The target is the archaeal transcription factor Pcc1.

Target sequence: METTLKITIDHLTKKKADAIRAALEPDNVDFPKGLSFEMENLDNALVFNFHSTGNMKTLTATIDEVLSHVQVALKVME

Starting minibinder sequence: QPEIKVDGFPDGEVMRIEMEFDDGASPRIEVEVEDGEFIVRVKELKSVPGYELELEIEKDDDLLVITIKRVRIKDDEEEEEDELVFRFRLQ

Predicted structure:
Amino acid sequence: METTLKITIDHLTKKKADAIRAALEPDNVDFPKGLSFEMENLDNALVFNFHSTGNMKTLTATIDEVLSHVQVALKVME
Amino acid sequence: QPEIKVDGFPDGEVMRIEMEFDDGASPRIEVEVEDGEFIVRVKELKSVPGYELELEIEKDDDLLVITIKRVRIKDDEEEEEDELVFRFRLQ
């Protein structure tokens, strides 16, 4: 079973978007087999694309980990 | 059951959750915080024959829980269920 999930965070300042992008450098996140992640940085939005061929629980945990990095990055900028 | 936890979702920002399953079922949901209050908009809830797409939204004080379920219905009464849970909390 394949699942594609897109999460867009909109109305970001460019500064916030750049900080999140830096925090999510590819080497900072480990992905399980059968799961891939792409991030697109737009002027005022950040788009996360997840693609999974398997377990929904693993997909959920991976999204949670990615968004935890987003939340830390935003908190540091406060 | 693991959850996607979003603690401290910033006021004035919008998160769009768009999903597509291999059968083409597609929920599209927006979550926004405006004036310290969650606003949830269901933009699309597309199901396909043979599957039911269920959406549960629970809001209590500073907590919002969104559960997205896809349930496969078969003649022999076996069901396959996929579930994704988002938990949002105000700052």

All structures here are computed rather than measured, so read every effect on binding as a prediction.

## Position 4

What does serine in place of Ile4, in a binder loop, do? It is expected to hurt badly. Ile4 rests against the target's helical Thr60, Ile63 and Asp64, whereas the serine variant cannot be placed reliably on the target. A small polar side chain probably covers this patch poorly.

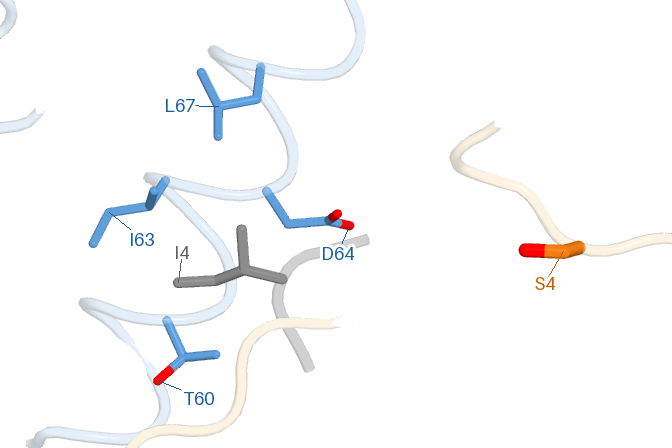
Serine (orange) in place of Ile4 (gray), overlaid on the earlier pose, with target Thr60, Ile63, Asp64 and Leu67 in blue. Dashes in these pictures mark polar contacts in a single prediction; a bond that most other predictions lack is treated as absent in the text.

## Position 19

What about tyrosine in place of Met19, on the binder's second strand? The predicted loss is large. Met19 lies against target Leu5, and with tyrosine no dependable binding arrangement emerges. The rigid ring may not fit where a flexible methionine does.

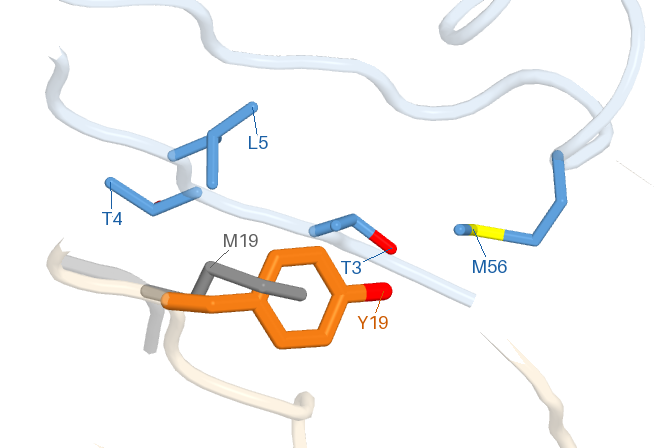
Tyrosine in place of Met19, with target Thr3, Thr4, Leu5 and Met56.

## Positions 13, 18, 19 and 21

How does that strand take glutamine in place of Glu13, alanine in place of Glu18, lysine in place of Met19 and leucine in place of Phe21? Together they are expected to hurt severely. The original residues meet, respectively, the target's Lys16, Lys6, Leu5, and Thr3 with Met56. The variant's placement is uncertain. Lysine beside the nonpolar Leu5 is a plausible cause, but is not tested alone.

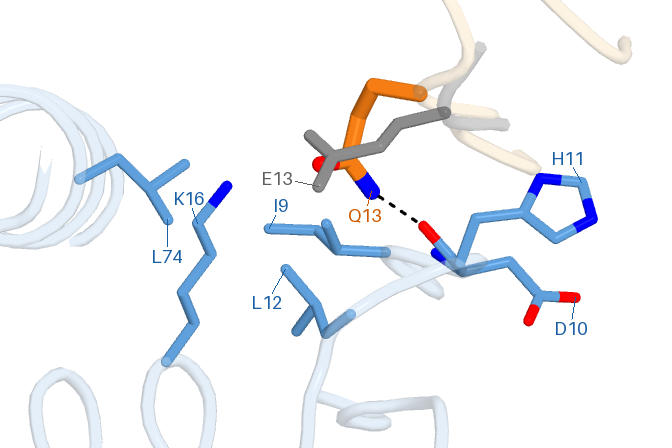
Glutamine in place of Glu13, with target Ile9, Leu12, Lys16 and Leu74.

## Position 13

What comes of methionine in place of Glu13 alone? It brings a predicted gain and is carried forward in the best design so far. Glutamate forms a salt bridge with target Lys16, while methionine settles against target Ile9, Leu12 and Leu74. Covering that hydrophobic cluster appears to be worth more than the charge pair. Elsewhere, binder Asp22 adds a hydrogen bond to the backbone of target Glu2, and binder Phe21 leaves target Met56.

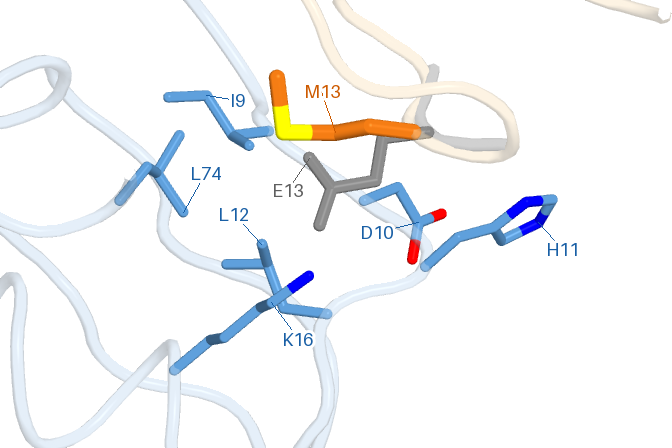
Methionine in place of Glu13, with target Ile9, Leu12, Lys16 and Leu74.

## Positions 2, 13, 84 and 86

What if the binder has isoleucine in place of Pro2, tyrosine in place of Met13, serine in place of Leu84 and methionine in place of Phe86? A large loss is predicted, with no trustworthy model of the complex. Besides Met13, the substitutions alter a loop contact with target Lys57 and Thr60, and seventh-strand contacts with target Met56, Thr60 and Ile7. Nonpolar packing may suffer in several places at once.

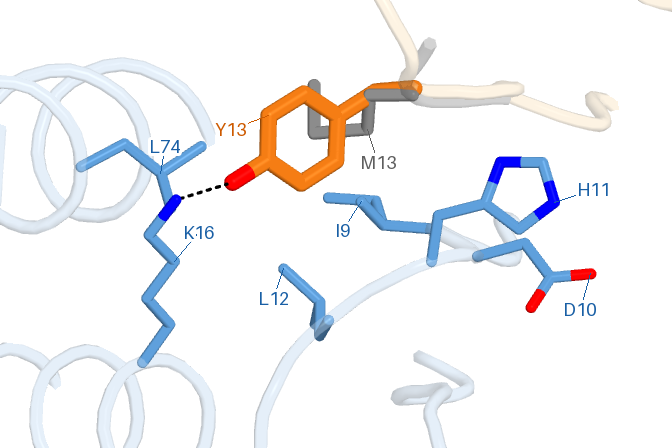
Tyrosine in place of Met13, with target Ile9, Leu12 and Leu74.

## Positions 12, 18, 20 and 70

How does the binder fare with glutamine in place of Gly12, aspartate in place of Glu18, and proline in place of both Glu20 and Arg70? This variant is expected to hurt greatly. Before, the backbones of Gly12, Glu18 and Glu20 hydrogen-bond to target His11, Lys6 and Thr4. Now the binder sits differently, with Asp18 against target His11 and near the like charge of target Asp10. Proline lacks a backbone amide hydrogen, so Pro20 may break the pairing between binder and target strands.

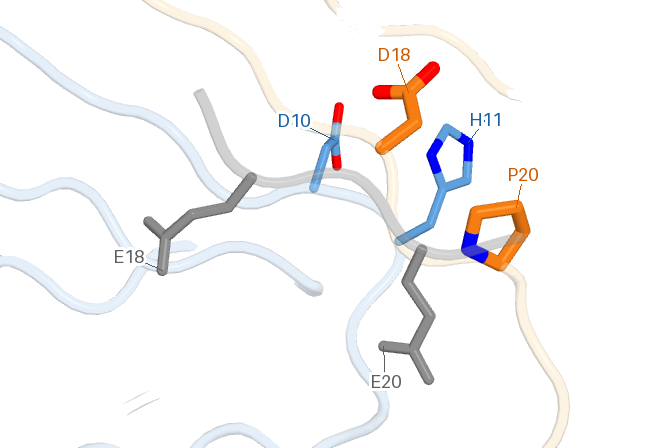
Aspartate in place of Glu18 and proline in place of Glu20, with the old binder overlaid on the new pose beside target Asp10 and His11.

## Positions 5, 20, 22 and 84

What follows from arginine in place of Lys5, serine in place of both Glu20 and Asp22, and methionine in place of Leu84? Predicted binding is about the same, and the variant is not kept. Arg5 retains the salt bridge to target Asp64, and the serines preserve backbone bonds to target Thr4 and Glu2. Met84 extends leucine's reach from target Met56 and Thr60 to Leu5, Leu59 and Ile63. Possibly offsetting this, binder Ile4 and Phe86 lose contact with target Asp64 and Ile7, respectively.

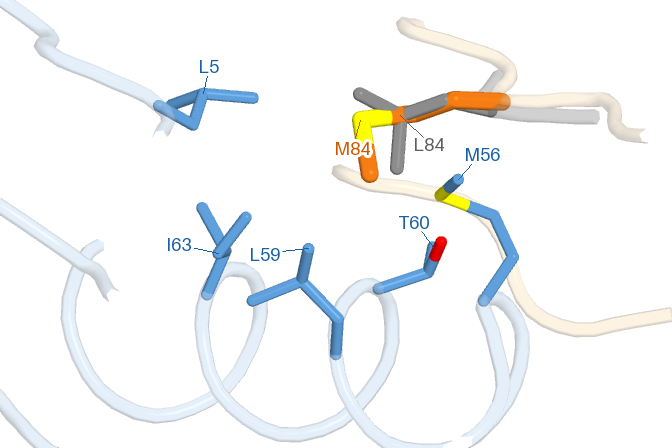
Methionine in place of Leu84, with target Leu5, Met56, Leu59, Thr60 and Ile63.

## Position 83

What is the effect of glutamine in place of Glu83, on the binder's seventh strand? The prediction hardly moves, so glutamate stays. Either residue only grazes target Met56 and Thr60, which suggests that the charge matters little here.

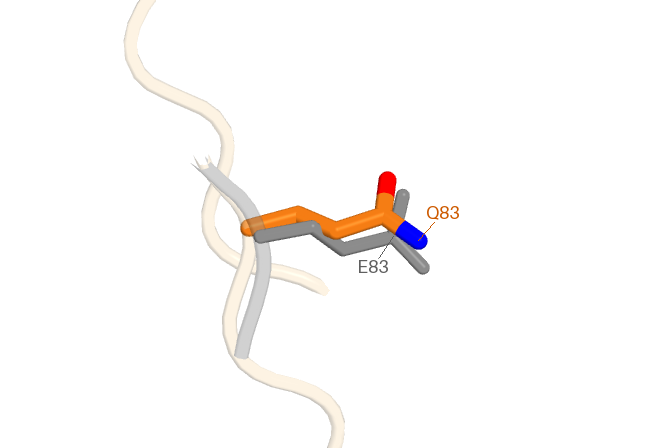
Glutamine in place of Glu83, with no target residue close enough to draw.

## Positions 7, 12, 14 and 16

What happens with glutamine in place of Asp7, leucine in place of Gly12, arginine in place of Val14 and glutamine in place of Arg16? The result is a large predicted loss. Arg14 takes over Arg16's salt bridge to target Asp10, but binder positions 7 and 12 lose their backbone hydrogen bonds to target Gln71 and His11. Binder Pro2 and Ile4 also come away from target Thr60. Relocating the charge pair apparently cannot make up for the rest.

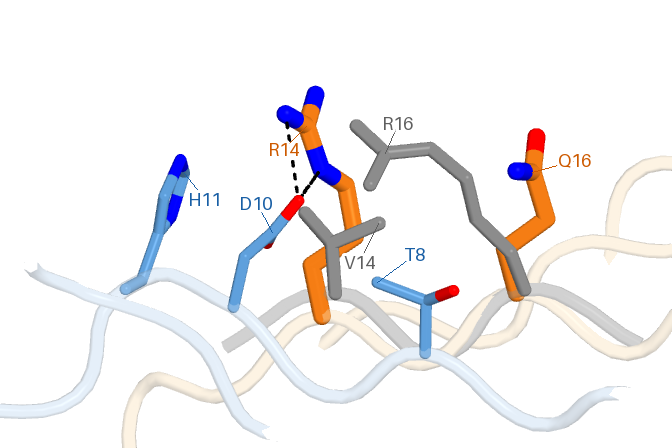
Arginine in place of Val14 and glutamine in place of Arg16, with target Thr8, Asp10 and His11.

## Positions 6, 16, 22 and 70

And threonine in place of Val6, glutamine in place of both Arg16 and Arg70, and methionine in place of Asp22? These are expected to hurt a great deal. Gln16 and Met22 keep their backbone pairing, and Thr6 meets target Gln71. However, the salt bridge from position 16 to target Asp10 disappears, as does that from binder Lys5 to target Asp64, and binder Met13 slips off target Leu12. Backbone pairing alone seems insufficient.

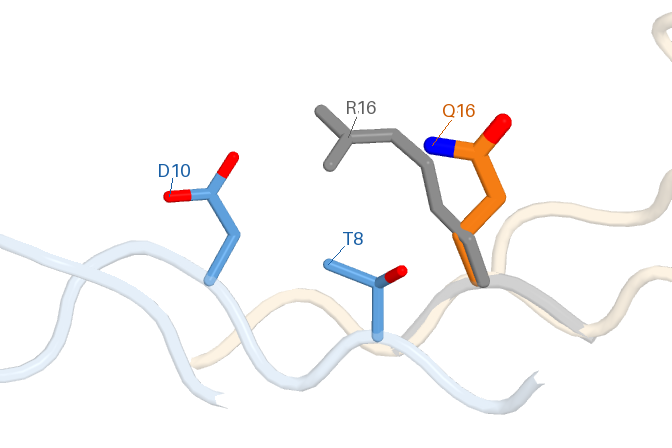
Glutamine in place of Arg16, with target Thr8 and Asp10.

## Position 2

Does glutamine in place of Pro2, in the binder's opening loop, change anything? It is predicted to be neutral and is not adopted. Both residues lie against target Lys57 and Thr60, so this contact does not seem to need the proline ring.

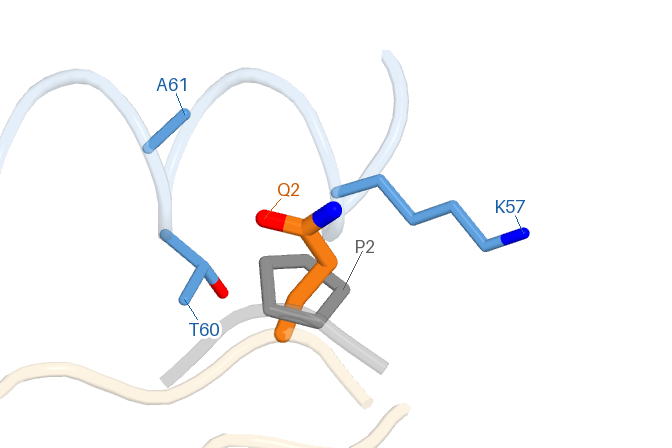
Glutamine in place of Pro2, with target Lys57, Thr60 and Ala61.

## Positions 4, 18, 20 and 84

What do tyrosine in place of Ile4, lysine in place of Glu18, alanine in place of Glu20 and phenylalanine in place of Leu84 do together? They produce a steep predicted loss and leave the binding geometry unresolved. Ile4 and Leu84 both meet the target helix around Thr60, where aromatic rings may be too bulky. Lys18 would also bring a positive charge toward target Lys6. These possible causes cannot be separated.

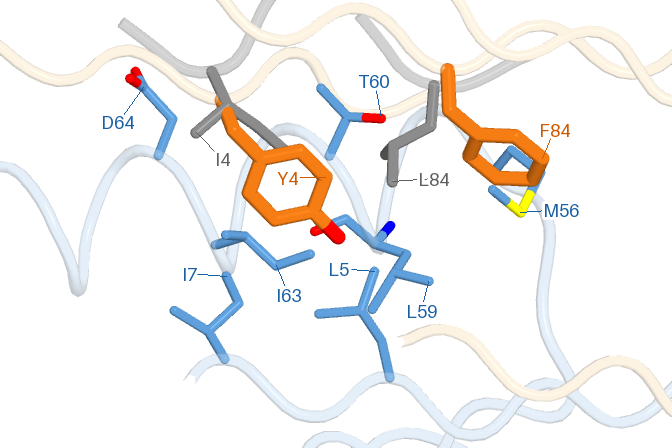
Tyrosine in place of Ile4 and phenylalanine in place of Leu84, overlaid on the earlier pose, with target Met56, Thr60, Ile63 and Asp64.

## Positions 4, 6, 22 and 84

How about proline in place of Ile4, isoleucine in place of Val6, serine in place of Asp22 and methionine in place of Leu84? This combination is expected to help, and all four join Met13 in the best design so far. Pro4 keeps the contacts with target Thr60, Ile63 and Asp64. On the first strand, the larger Ile6 presses against target Leu67, which valine only brushes. Ser22 holds the backbone bond to target Glu2, and Met84 again spreads across target Leu5, Met56, Leu59, Thr60 and Ile63. Binder Pro2 shifts along the target helix, and binder Lys5 loses its backbone bond to Asp64.

Fuller hydrophobic coverage of the helix is a likely explanation. Yet Ser22 and Met84 also appear in an earlier neutral variant, and no single substitution can take the credit.

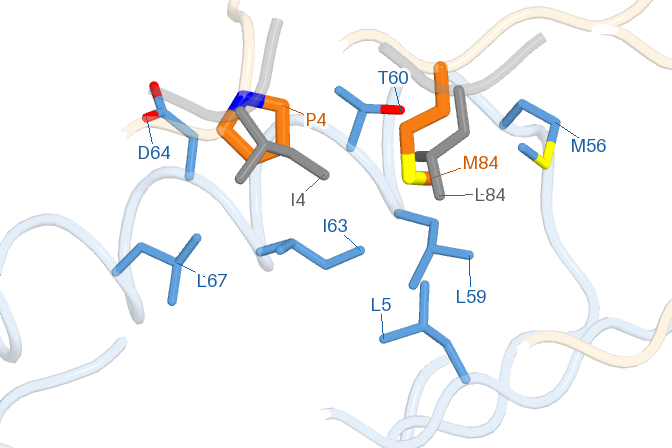
Methionine in place of Leu84 and proline in place of Ile4, with target Leu5, Met56, Leu59, Thr60, Ile63 and Asp64.

## Position 19 again

What does arginine in place of Met19 do to this design? It is expected to hurt sharply. Arginine still touches target Thr3 and Leu5 and adds Met56, but it probably pays for bringing a charge into largely nonpolar surroundings. Binder Ser22 also loses its backbone pairing with target Glu2, and binder Asp82 parts from target Met56.

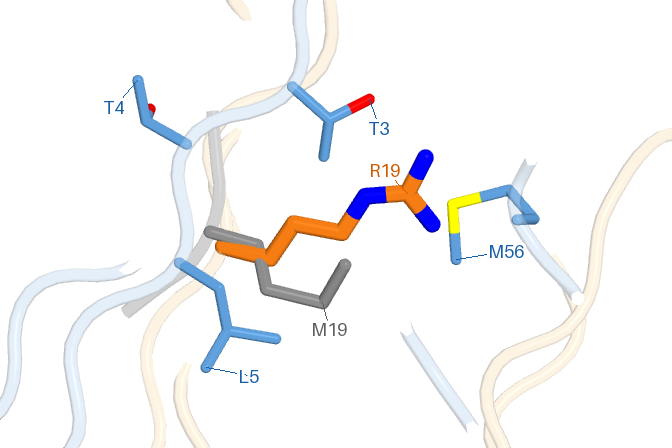
Arginine in place of Met19, with target Thr3, Thr4, Leu5 and Met56.

## Position 7

How does glutamate in place of Asp7, on the binder's first strand, compare? Expected binding is essentially unchanged, so aspartate remains. The backbone bond to target Gln71 persists, and the longer side chain forms a salt bridge with target Lys75. The new contact does not explain the flat result, though charge pairs exposed to water often add little.

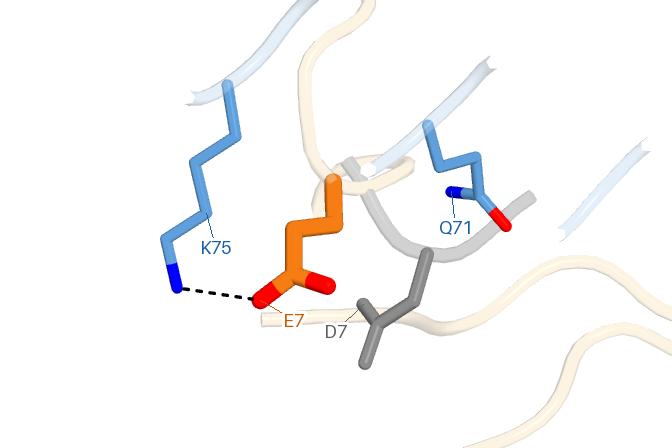
Glutamate in place of Asp7, with target Gln71 and Lys75.

## Position 13 again

What results from serine in place of Met13? The predicted loss is large. Methionine's close contacts with target Ile9, Leu12 and Leu74 give way to glancing ones with Asp10, His11 and Leu12. Serine is short and polar, which supports the idea that this site rewards nonpolar reach.

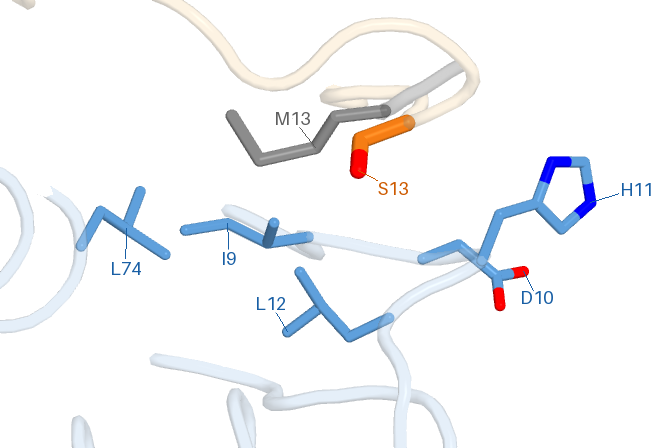
Serine in place of Met13, with target Ile9, Asp10, His11, Leu12 and Leu74.

## Positions 14, 18, 83 and 91

What of lysine in place of Val14, tryptophan in place of Glu18, glutamine in place of Glu83 and lysine in place of Gln91? The set is expected to hurt. Backbone bonds to target Asp10 and Lys6 survive, but Trp18 does not lie along Lys6 as glutamate does. Binder Arg16 shifts its packing from target Asp10 to Thr8, and binder Asp7 nears the like charge of target Glu78. Any of these could contribute, while positions 83 and 91 stay at the fringe of the interface.

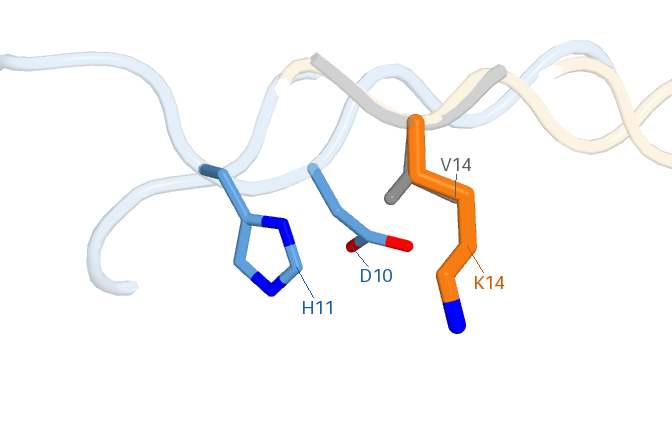
Lysine in place of Val14, with target Asp10 and His11.

## Position 83 again

What does methionine in place of Glu83 bring? No appreciable change is predicted, and it is not kept. Like glutamate, it only skims target Met56 and Thr60, so a hydrophobic side chain probably finds little to cover from here.

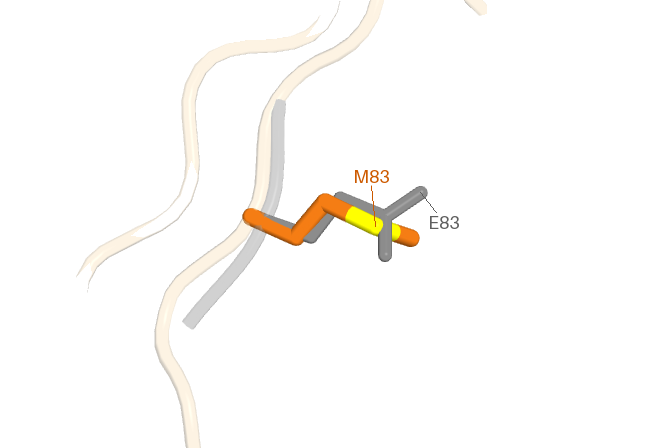
Methionine in place of Glu83, with no target residue near enough to show.

## The best design and what Pcc1 favors

Which design comes out best? It carries Pro4, Ile6, Met13, Ser22 and Met84, with a large predicted gain over the start and a confidently modeled interface.

Final sequence: QPEPKIDGFPDGMVMRIEMEFSDGASPRIEVEVEDGEFIVRVKELKSVPGYELELEIEKDDDLLVITIKRVRIKDDEEEEEDEMVFRFRLQ

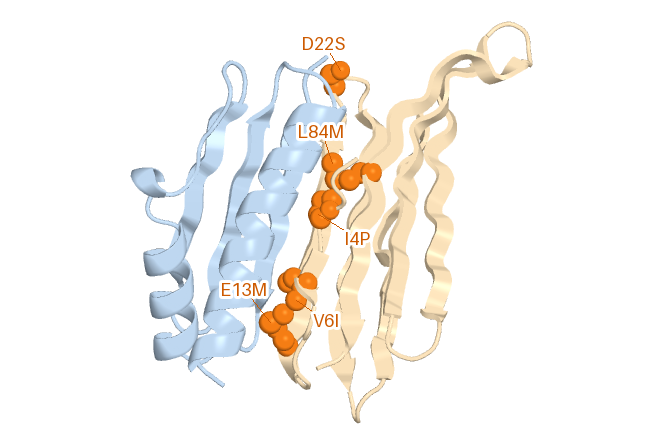
The whole final complex, with the target in pale blue, the binder in pale orange and side chains that differ from the start as orange spheres.

What does this target want from a binder? The predictions favor a strand that pairs with the target's own, through the backbones of binder positions 14, 16, 18, 20 and 22, flanked by well-fitted nonpolar side chains. Methionine suits position 13, against target Ile9, Leu12 and Leu74, and position 19, against target Thr3 and Leu5. On the target helix, the favored combination is compact proline at 4, isoleucine at 6 and flexible methionine at 84. Binder Arg16 and Lys5, opposite target Asp10 and Asp64, seem worth keeping positive, although neither is changed alone.

The predictions argue against serine at 4 or 13, and against tyrosine or arginine at 19. Less directly, they discourage proline within the pairing strand and aromatic rings at 4 and 84. Glutamine at 2, glutamate at 7, and glutamine or methionine at 83 are tolerated, but offer no predicted gain.